# Substitutions in a minibinder against the C-type lectin Cal

The target is Cal, a C-type lectin from the rattlesnake Crotalus atrox. Its site consists largely of loops, with polar side chains surrounding a small hydrophobic patch.

Target sequence: NNCPLDWLPMNGLCYKIFNQLKTWEDAEMFCRKYKPGCHLASFHRYGESLEIAEYISDYHKGQENVWIGLRDKKKDFSWEWTDRSCTDYLTWDKNQPDHYQNKEFCVELVSLTGYRLWNDQVCESKDAFLCQCKF

Starting minibinder, 68 residues: QSAYEEYKKKVLDRAIEYLAKNQVSPYESADELMEYVLSILRENRGRVARVLLEQADELRERIEELYQ

Modelled complex:
Amino acid sequence: NNCPLDWLPMNGLCYKIFNQLKTWEDAEMFCRKYKPGCHLASFHRYGESLEIAEYISDYHKGQENVWIGLRDKKKDFSWEWTDRSCTDYLTWDKNQPDHYQNKEFCVELVSLTGYRLWNDQVCESKDAFLCQCKF
Amino acid sequence: QSAYEEYKKKVLDRAIEYLAKNQVSPYESADELMEYVLSILRENRGRVARVLLEQADELRERIEELYQ
């Protein structure tokens, strides 16, 4: 276990929920400045979604949704992770997303779903956020 | 009044805001949406799910209002 106290170790990375409410861009910049190799979190398997959902449910004391590192920067329905990892896994809430015609939609974990499922959201909205950091 | 009652209200308001924006359109009736929401809440053990289930009657009323 190479993670600091209060960070969740998973798949060789460390994850932490931050309760400050920030826009998506401010949250990503917060993660990047926290430590070299940090970004808003990326997800690549269902098991990661379940483990993170449990962690957030235990440690996030608010009711806000939670930013993750996925967004459609090019407005062409190509969802990309800020850490540049492959977009090989998606787990949208039912009926999401349908009509990503609005620019710069960003992705949040939905508190109603226990933070297991994703919703596209206006990037200027303020949410809590989840950072991941490389060891 | 109390911090917990305020928290419960905020949780309910946030849930309704999300549902109004994202989930009313796909469901034909408040009953169908409520069934979906209950299915999610019963699968979750977190604080948000517990708080919403404590307020299930009010949650249903607020969902019904979305269809009027």

All structures and binding effects described here are computed, not measured in a laboratory.

The binder's first helix initially runs past target Gln63, across the Val110 and Leu112 patch, to the Asp93–Gln96 loop. Its second helix reaches target Asp93, Lys94, Thr113 and Arg116. Every substitution is on the binder, and each variant is built from and compared with the baseline, the best design so far.

## 1. K10H+Y18S+Q23Y

Lys10 rests against target Gln63. Tyr18 covers target Val110, Leu112 and Asn119 and hydrogen-bonds to Asp93, while Gln23 bonds to target Asp93, Asn95 and the Lys94 backbone. Our model estimates that these substitutions greatly diminish binding, so the baseline stands. The variant has no reliable placement. Serine probably cannot fill the ring's space, nor tyrosine reproduce the amide's bonds, though their effects are not separated.

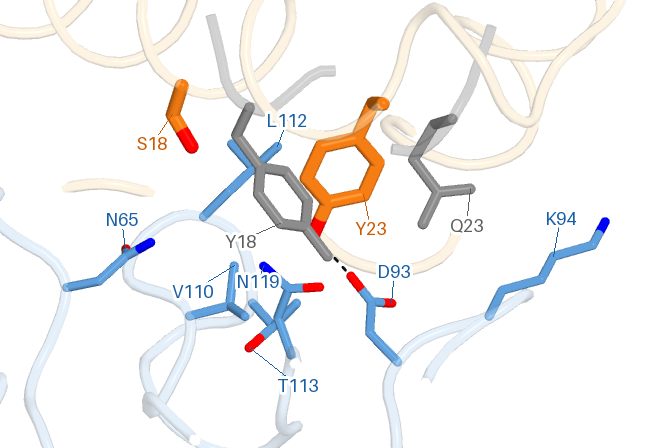
Q23Y and Y18S near target Asp93, Lys94, Val110 and Leu112, with old side chains gray, new ones orange and target residues blue. Only one of the repeated predictions is pictured each time, with dashes for its possible hydrogen bonds; the text goes by what most predictions agree on, which may be fewer bonds.

## 2. K8A+N22D+L41V

Asn22 lies against target Gln96 and bonds to it through its own backbone. Leu41 grazes target Leu112, and Lys8 has no lasting contact. Predicted binding is far down against the baseline, which is retained. The binding position becomes uncertain, so contacts offer no explanation. One possibility is that Asp22 brings an unwelcome negative charge toward target Asp93 and Asp98.

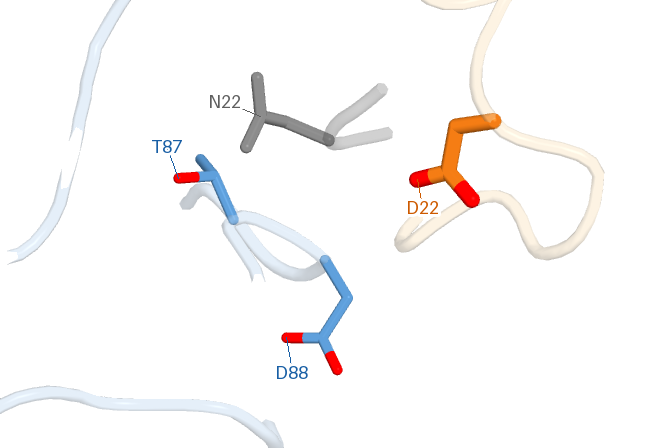
N22D with target Thr87 and Asp88, the old binder superimposed on the new pose.

## 3. V11N+Q23M+I40E

Val11 contacts target Gln63, Ile40 contacts target Thr113, and Gln23 hydrogen-bonds to the Asp93 loop. Computed affinity decreases, and the variant is set aside. Glu40 forms a salt bridge with target Arg116, and Lys10 another with target Glu64. However, Asn11 only brushes Gln63, Met23 meets the loop without hydrogen bonds, and Asn22 loses its bond to target Gln96. The new charge pairs apparently do not offset these losses.

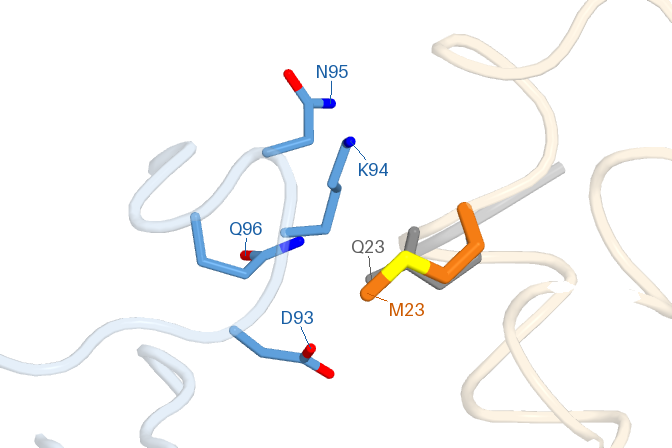
Q23M beside target Asp93, Lys94, Asn95 and Gln96.

## 4. Y7F+P26G

Tyr7 skims target Lys61, Gly62 and Gln63, and Pro26 sits against target Asn95. The pair seems to enhance predicted affinity and becomes the baseline. Phe7 settles onto Gly62 and Gln63, binder Val48 also reaches Gln63, and Gly26 keeps little contact with Asn95. Losing the hydroxyl may let the ring sit closer, while glycine may relieve crowding at the end of helix 1. Either could account for the gain.

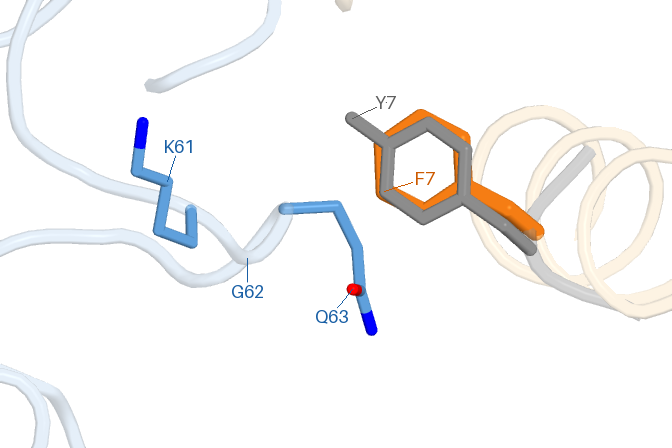
Y7F beside target Lys61, Gly62 and Gln63.

## 5. Y27F

Tyr27, in the loop after helix 1, lightly touches target Lys94 and Asn95. If Y27F is made, binding is predicted to be slightly better, and the substitution is carried forward. Phe27 lies against Lys94. A ring without a hydroxyl plausibly suits the hydrocarbon portion of that lysine better.

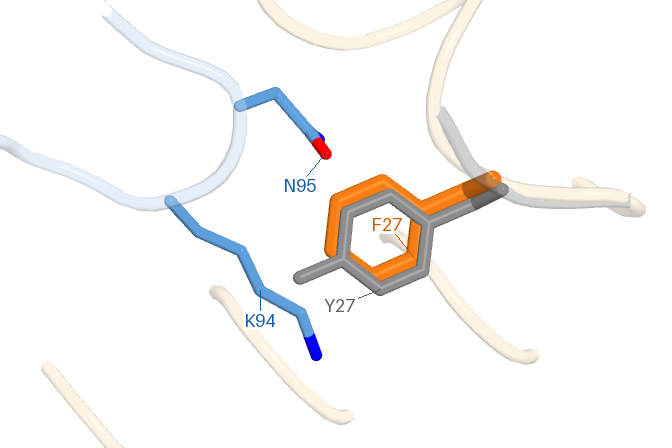
Y27F beside target Lys94 and Asn95.

## 6. K10H+R14Q

In helix 1 of this baseline, Arg14 presses on target Gln63, while Lys10 hardly reaches it. Our model estimates that the pair leaves binding about unchanged, so the baseline stays. His10 remains marginal. Gln14 keeps the packing and adds hydrogen bonds to target Ser111 and the Gln63 backbone, and binder Arg47 gains bonds to the target backbone. These bonds may only repay the cost of removing polar groups from water.

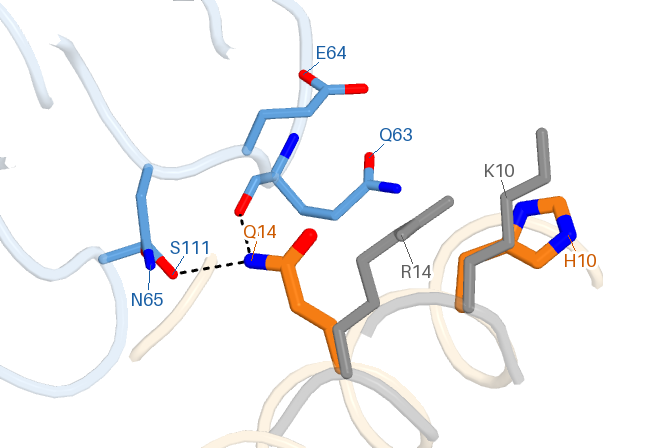
R14Q and K10H near target Gln63, Glu64, Asn65 and Ser111.

## 7. F7Y+G26L

Phe7 rests on target Gly62 and Gln63, and Gly26 scarcely meets target Asn95. Modelled binding is sharply down against the baseline, and neither substitution is kept. Tyr7 makes only glancing contact. Leu26 presses against Asn95, but binder Gln23 loses its bond to that residue and Asn22 its packing with target Gln96. Bulk at position 26 may disturb these neighbours, compounding the looser fit at position 7.

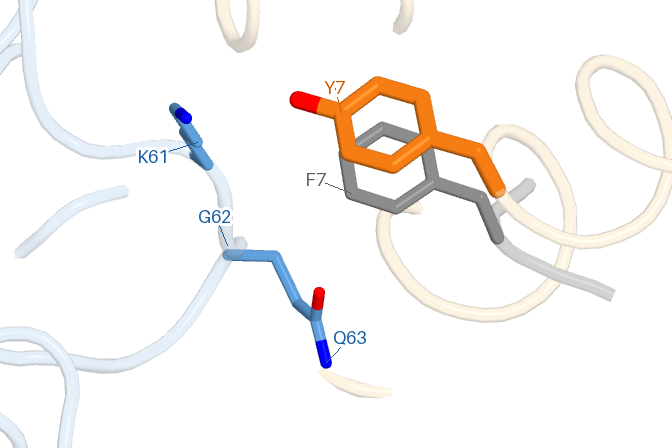
F7Y near target Lys61, Gly62 and Gln63.

## 8. F7Y+V51L+E54D

Phe7, seated on target Gly62 and Gln63, changes together with binder Val51 and Glu54, helix 3 residues without persistent target contacts. Predicted affinity decreases relative to the baseline, which remains in place. Leu51 and Asp54 stay off the target, and Tyr7 again loses close packing, although Ile40 and Arg47 gain contacts. This recurrence suggests a preference for phenylalanine, but effects within helix 3 cannot be excluded.

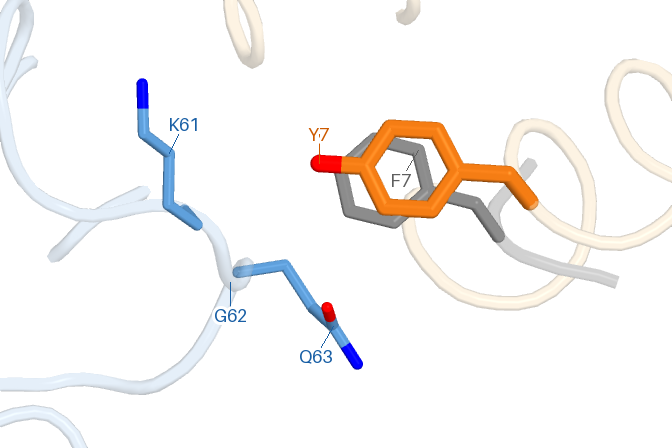
F7Y with target Lys61, Gly62 and Gln63.

## 9. L41A+E43Q+A49M

In helix 2, Leu41 and Glu43 now make only faint contact with target Leu112 and Arg116, respectively. Ala49, in helix 3, has no stable target partner. The combination seems to enhance computed affinity slightly and becomes the baseline. Ala41 and Gln43 do not engage the target, whereas Met49 reaches target Leu112 and Gly114. Binder Leu52 also meets Leu112, while Val48 leaves target Ser111. The long, flexible methionine may help cover the hydrophobic patch, though its contribution is not isolated.

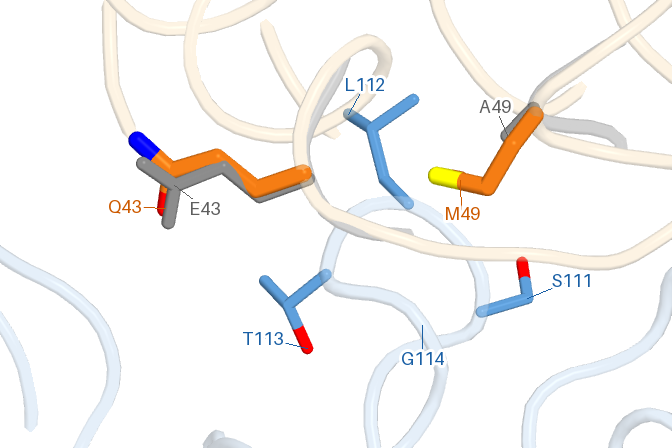
A49M and E43Q with target Ser111, Leu112, Thr113 and Gly114.

## 10. S29N

Ser29 lies in the loop between helices 1 and 2, without sustained target contact. If S29N is made, binding is expected to be comparable, and the baseline is unchanged. Asn29 also stays clear of the target, which fits a neutral result. Binder Lys21 loses its contacts with target Tyr100, Glu104 and Gln121, suggesting that these contribute little.

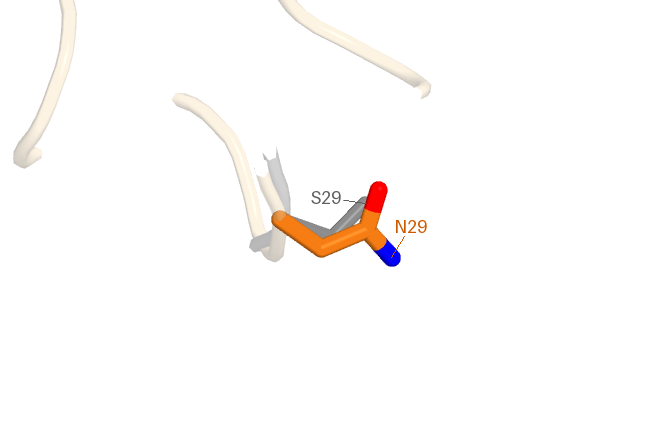
S29N, with no target residue near enough to be drawn.

## 11. N44Y+R47Q

Asn44, in the loop after helix 2, hydrogen-bonds to target Arg116, and Arg47, in helix 3, to the backbone of target Lys61. Our model estimates that the pair strongly diminishes binding, so it is dropped. Tyr44 lies against target Thr113, Gly114 and Arg116, but both hydrogen bonds disappear, and binder Lys10 and Lys21 also lose contacts. Aromatic bulk may be a poor replacement for a compact polar group, and glutamine may be too short to reach the backbone.

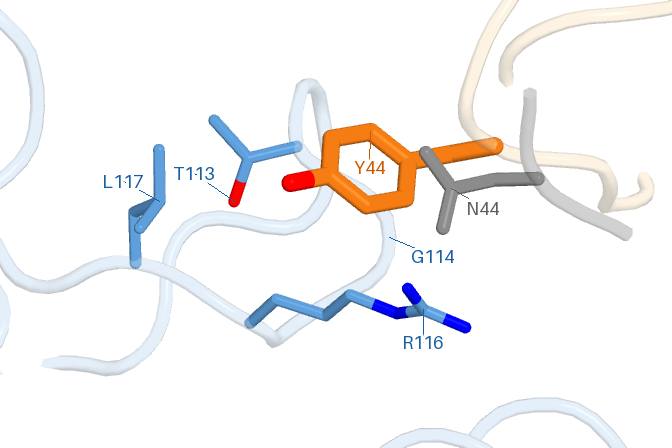
N44Y beside target Thr113, Gly114, Arg116 and Leu117.

## 12. K8S+A56K

Neither Lys8 in helix 1 nor Ala56 in helix 3 consistently touches the target. Predicted binding is slightly up, and this variant becomes the baseline. Ser8 and Lys56 remain outside the interface, so contacts do not explain the gain.

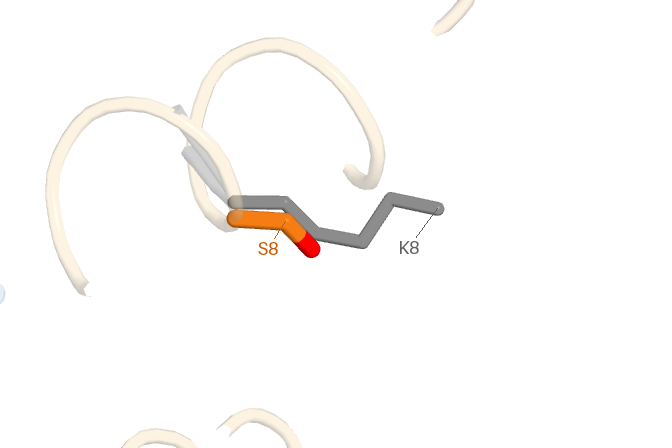
K8S, with no target residue within drawing distance.

## 13. Y18N+N22S+R47Y

Tyr18 spans the hydrophobic patch and bonds to target Asp93, Asn22 holds target Gln96, and Arg47 bonds to the backbone of target Lys61. Modelled affinity decreases greatly, leaving the baseline as it is. No dependable binding arrangement emerges. As in variant 1, a small polar residue replaces Tyr18, which points to the ring as an anchor, although other substitutions accompany it both times.

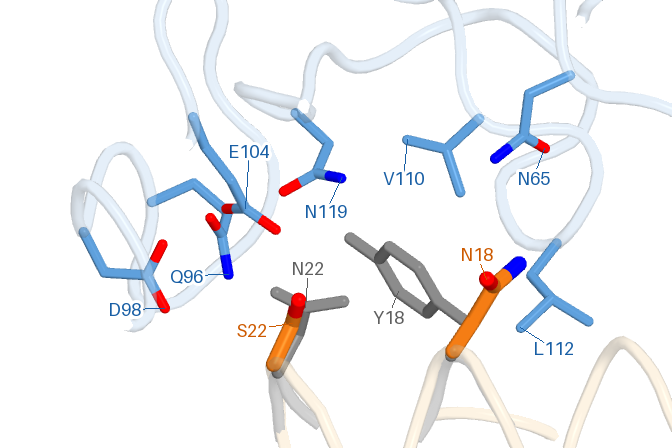
N22S and Y18N with target Gln96, Val110, Leu112 and Asn119.

## 14. R14A+G26K

Arg14 lies along target Gln63, and Gly26 just grazes target Asn95. The pair seems to diminish predicted affinity and is not adopted. Ala14 largely gives up Gln63, Lys26 presses on Asn95, and binder Arg45 loses its salt bridges with target Glu54 and Asp58. Reduced packing at position 14, renewed bulk at position 26, or both may be responsible.

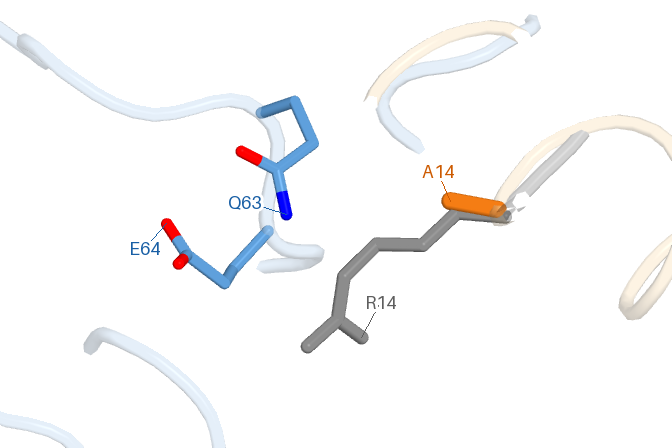
R14A beside target Gln63 and Glu64.

## Final design and target preferences

Variant 12 is the best design overall. It carries Y7F+K8S+P26G+Y27F+L41A+E43Q+A49M+A56K and is predicted to bind far better than the starting design, with a confidently modelled interface.

Final sequence: QSAYEEFSKKVLDRAIEYLAKNQVSGFESADELMEYVLSIARQNRGRVMRVLLEQKDELRERIEELYQ

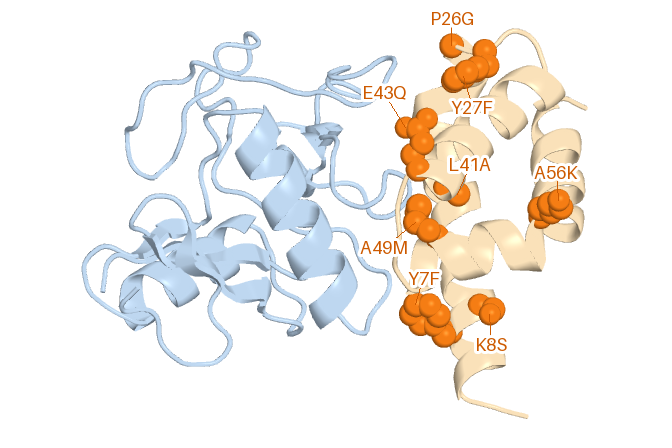
The whole final complex, with the target pale blue, the binder pale orange and side chains that differ from the start as orange spheres.

The predictions favor a binder that covers target Val110 and Leu112 while hydrogen-bonding to the Asp93–Gln96 loop. Binder Tyr18 does both. Nonpolar Ala15, Leu19, Met49 and Leu52 surround target Leu112, while Asn22, Gln23 and Tyr36 supply bonds to the loop.

At the edges, they favor phenylalanine at binder position 27, against target Lys94, and probably at position 7, against target Gly62 and Gln63. Position 14 appears to need enough length to reach Gln63, as arginine or glutamine provides, and position 26 does best with glycine. Binder Asn44, Arg45 and Arg47 provide polar partners for target Arg116, the acidic Glu54 and Asp58, and the Lys61 backbone, respectively.

The predictions disfavor shrinking Tyr18, adding bulk at position 26, and trading the hydrogen bonds at positions 23 and 44 for packing. Extra polar contacts do not by themselves ensure a gain. Most of these preferences are inferred from combined substitutions and remain tentative for any single position.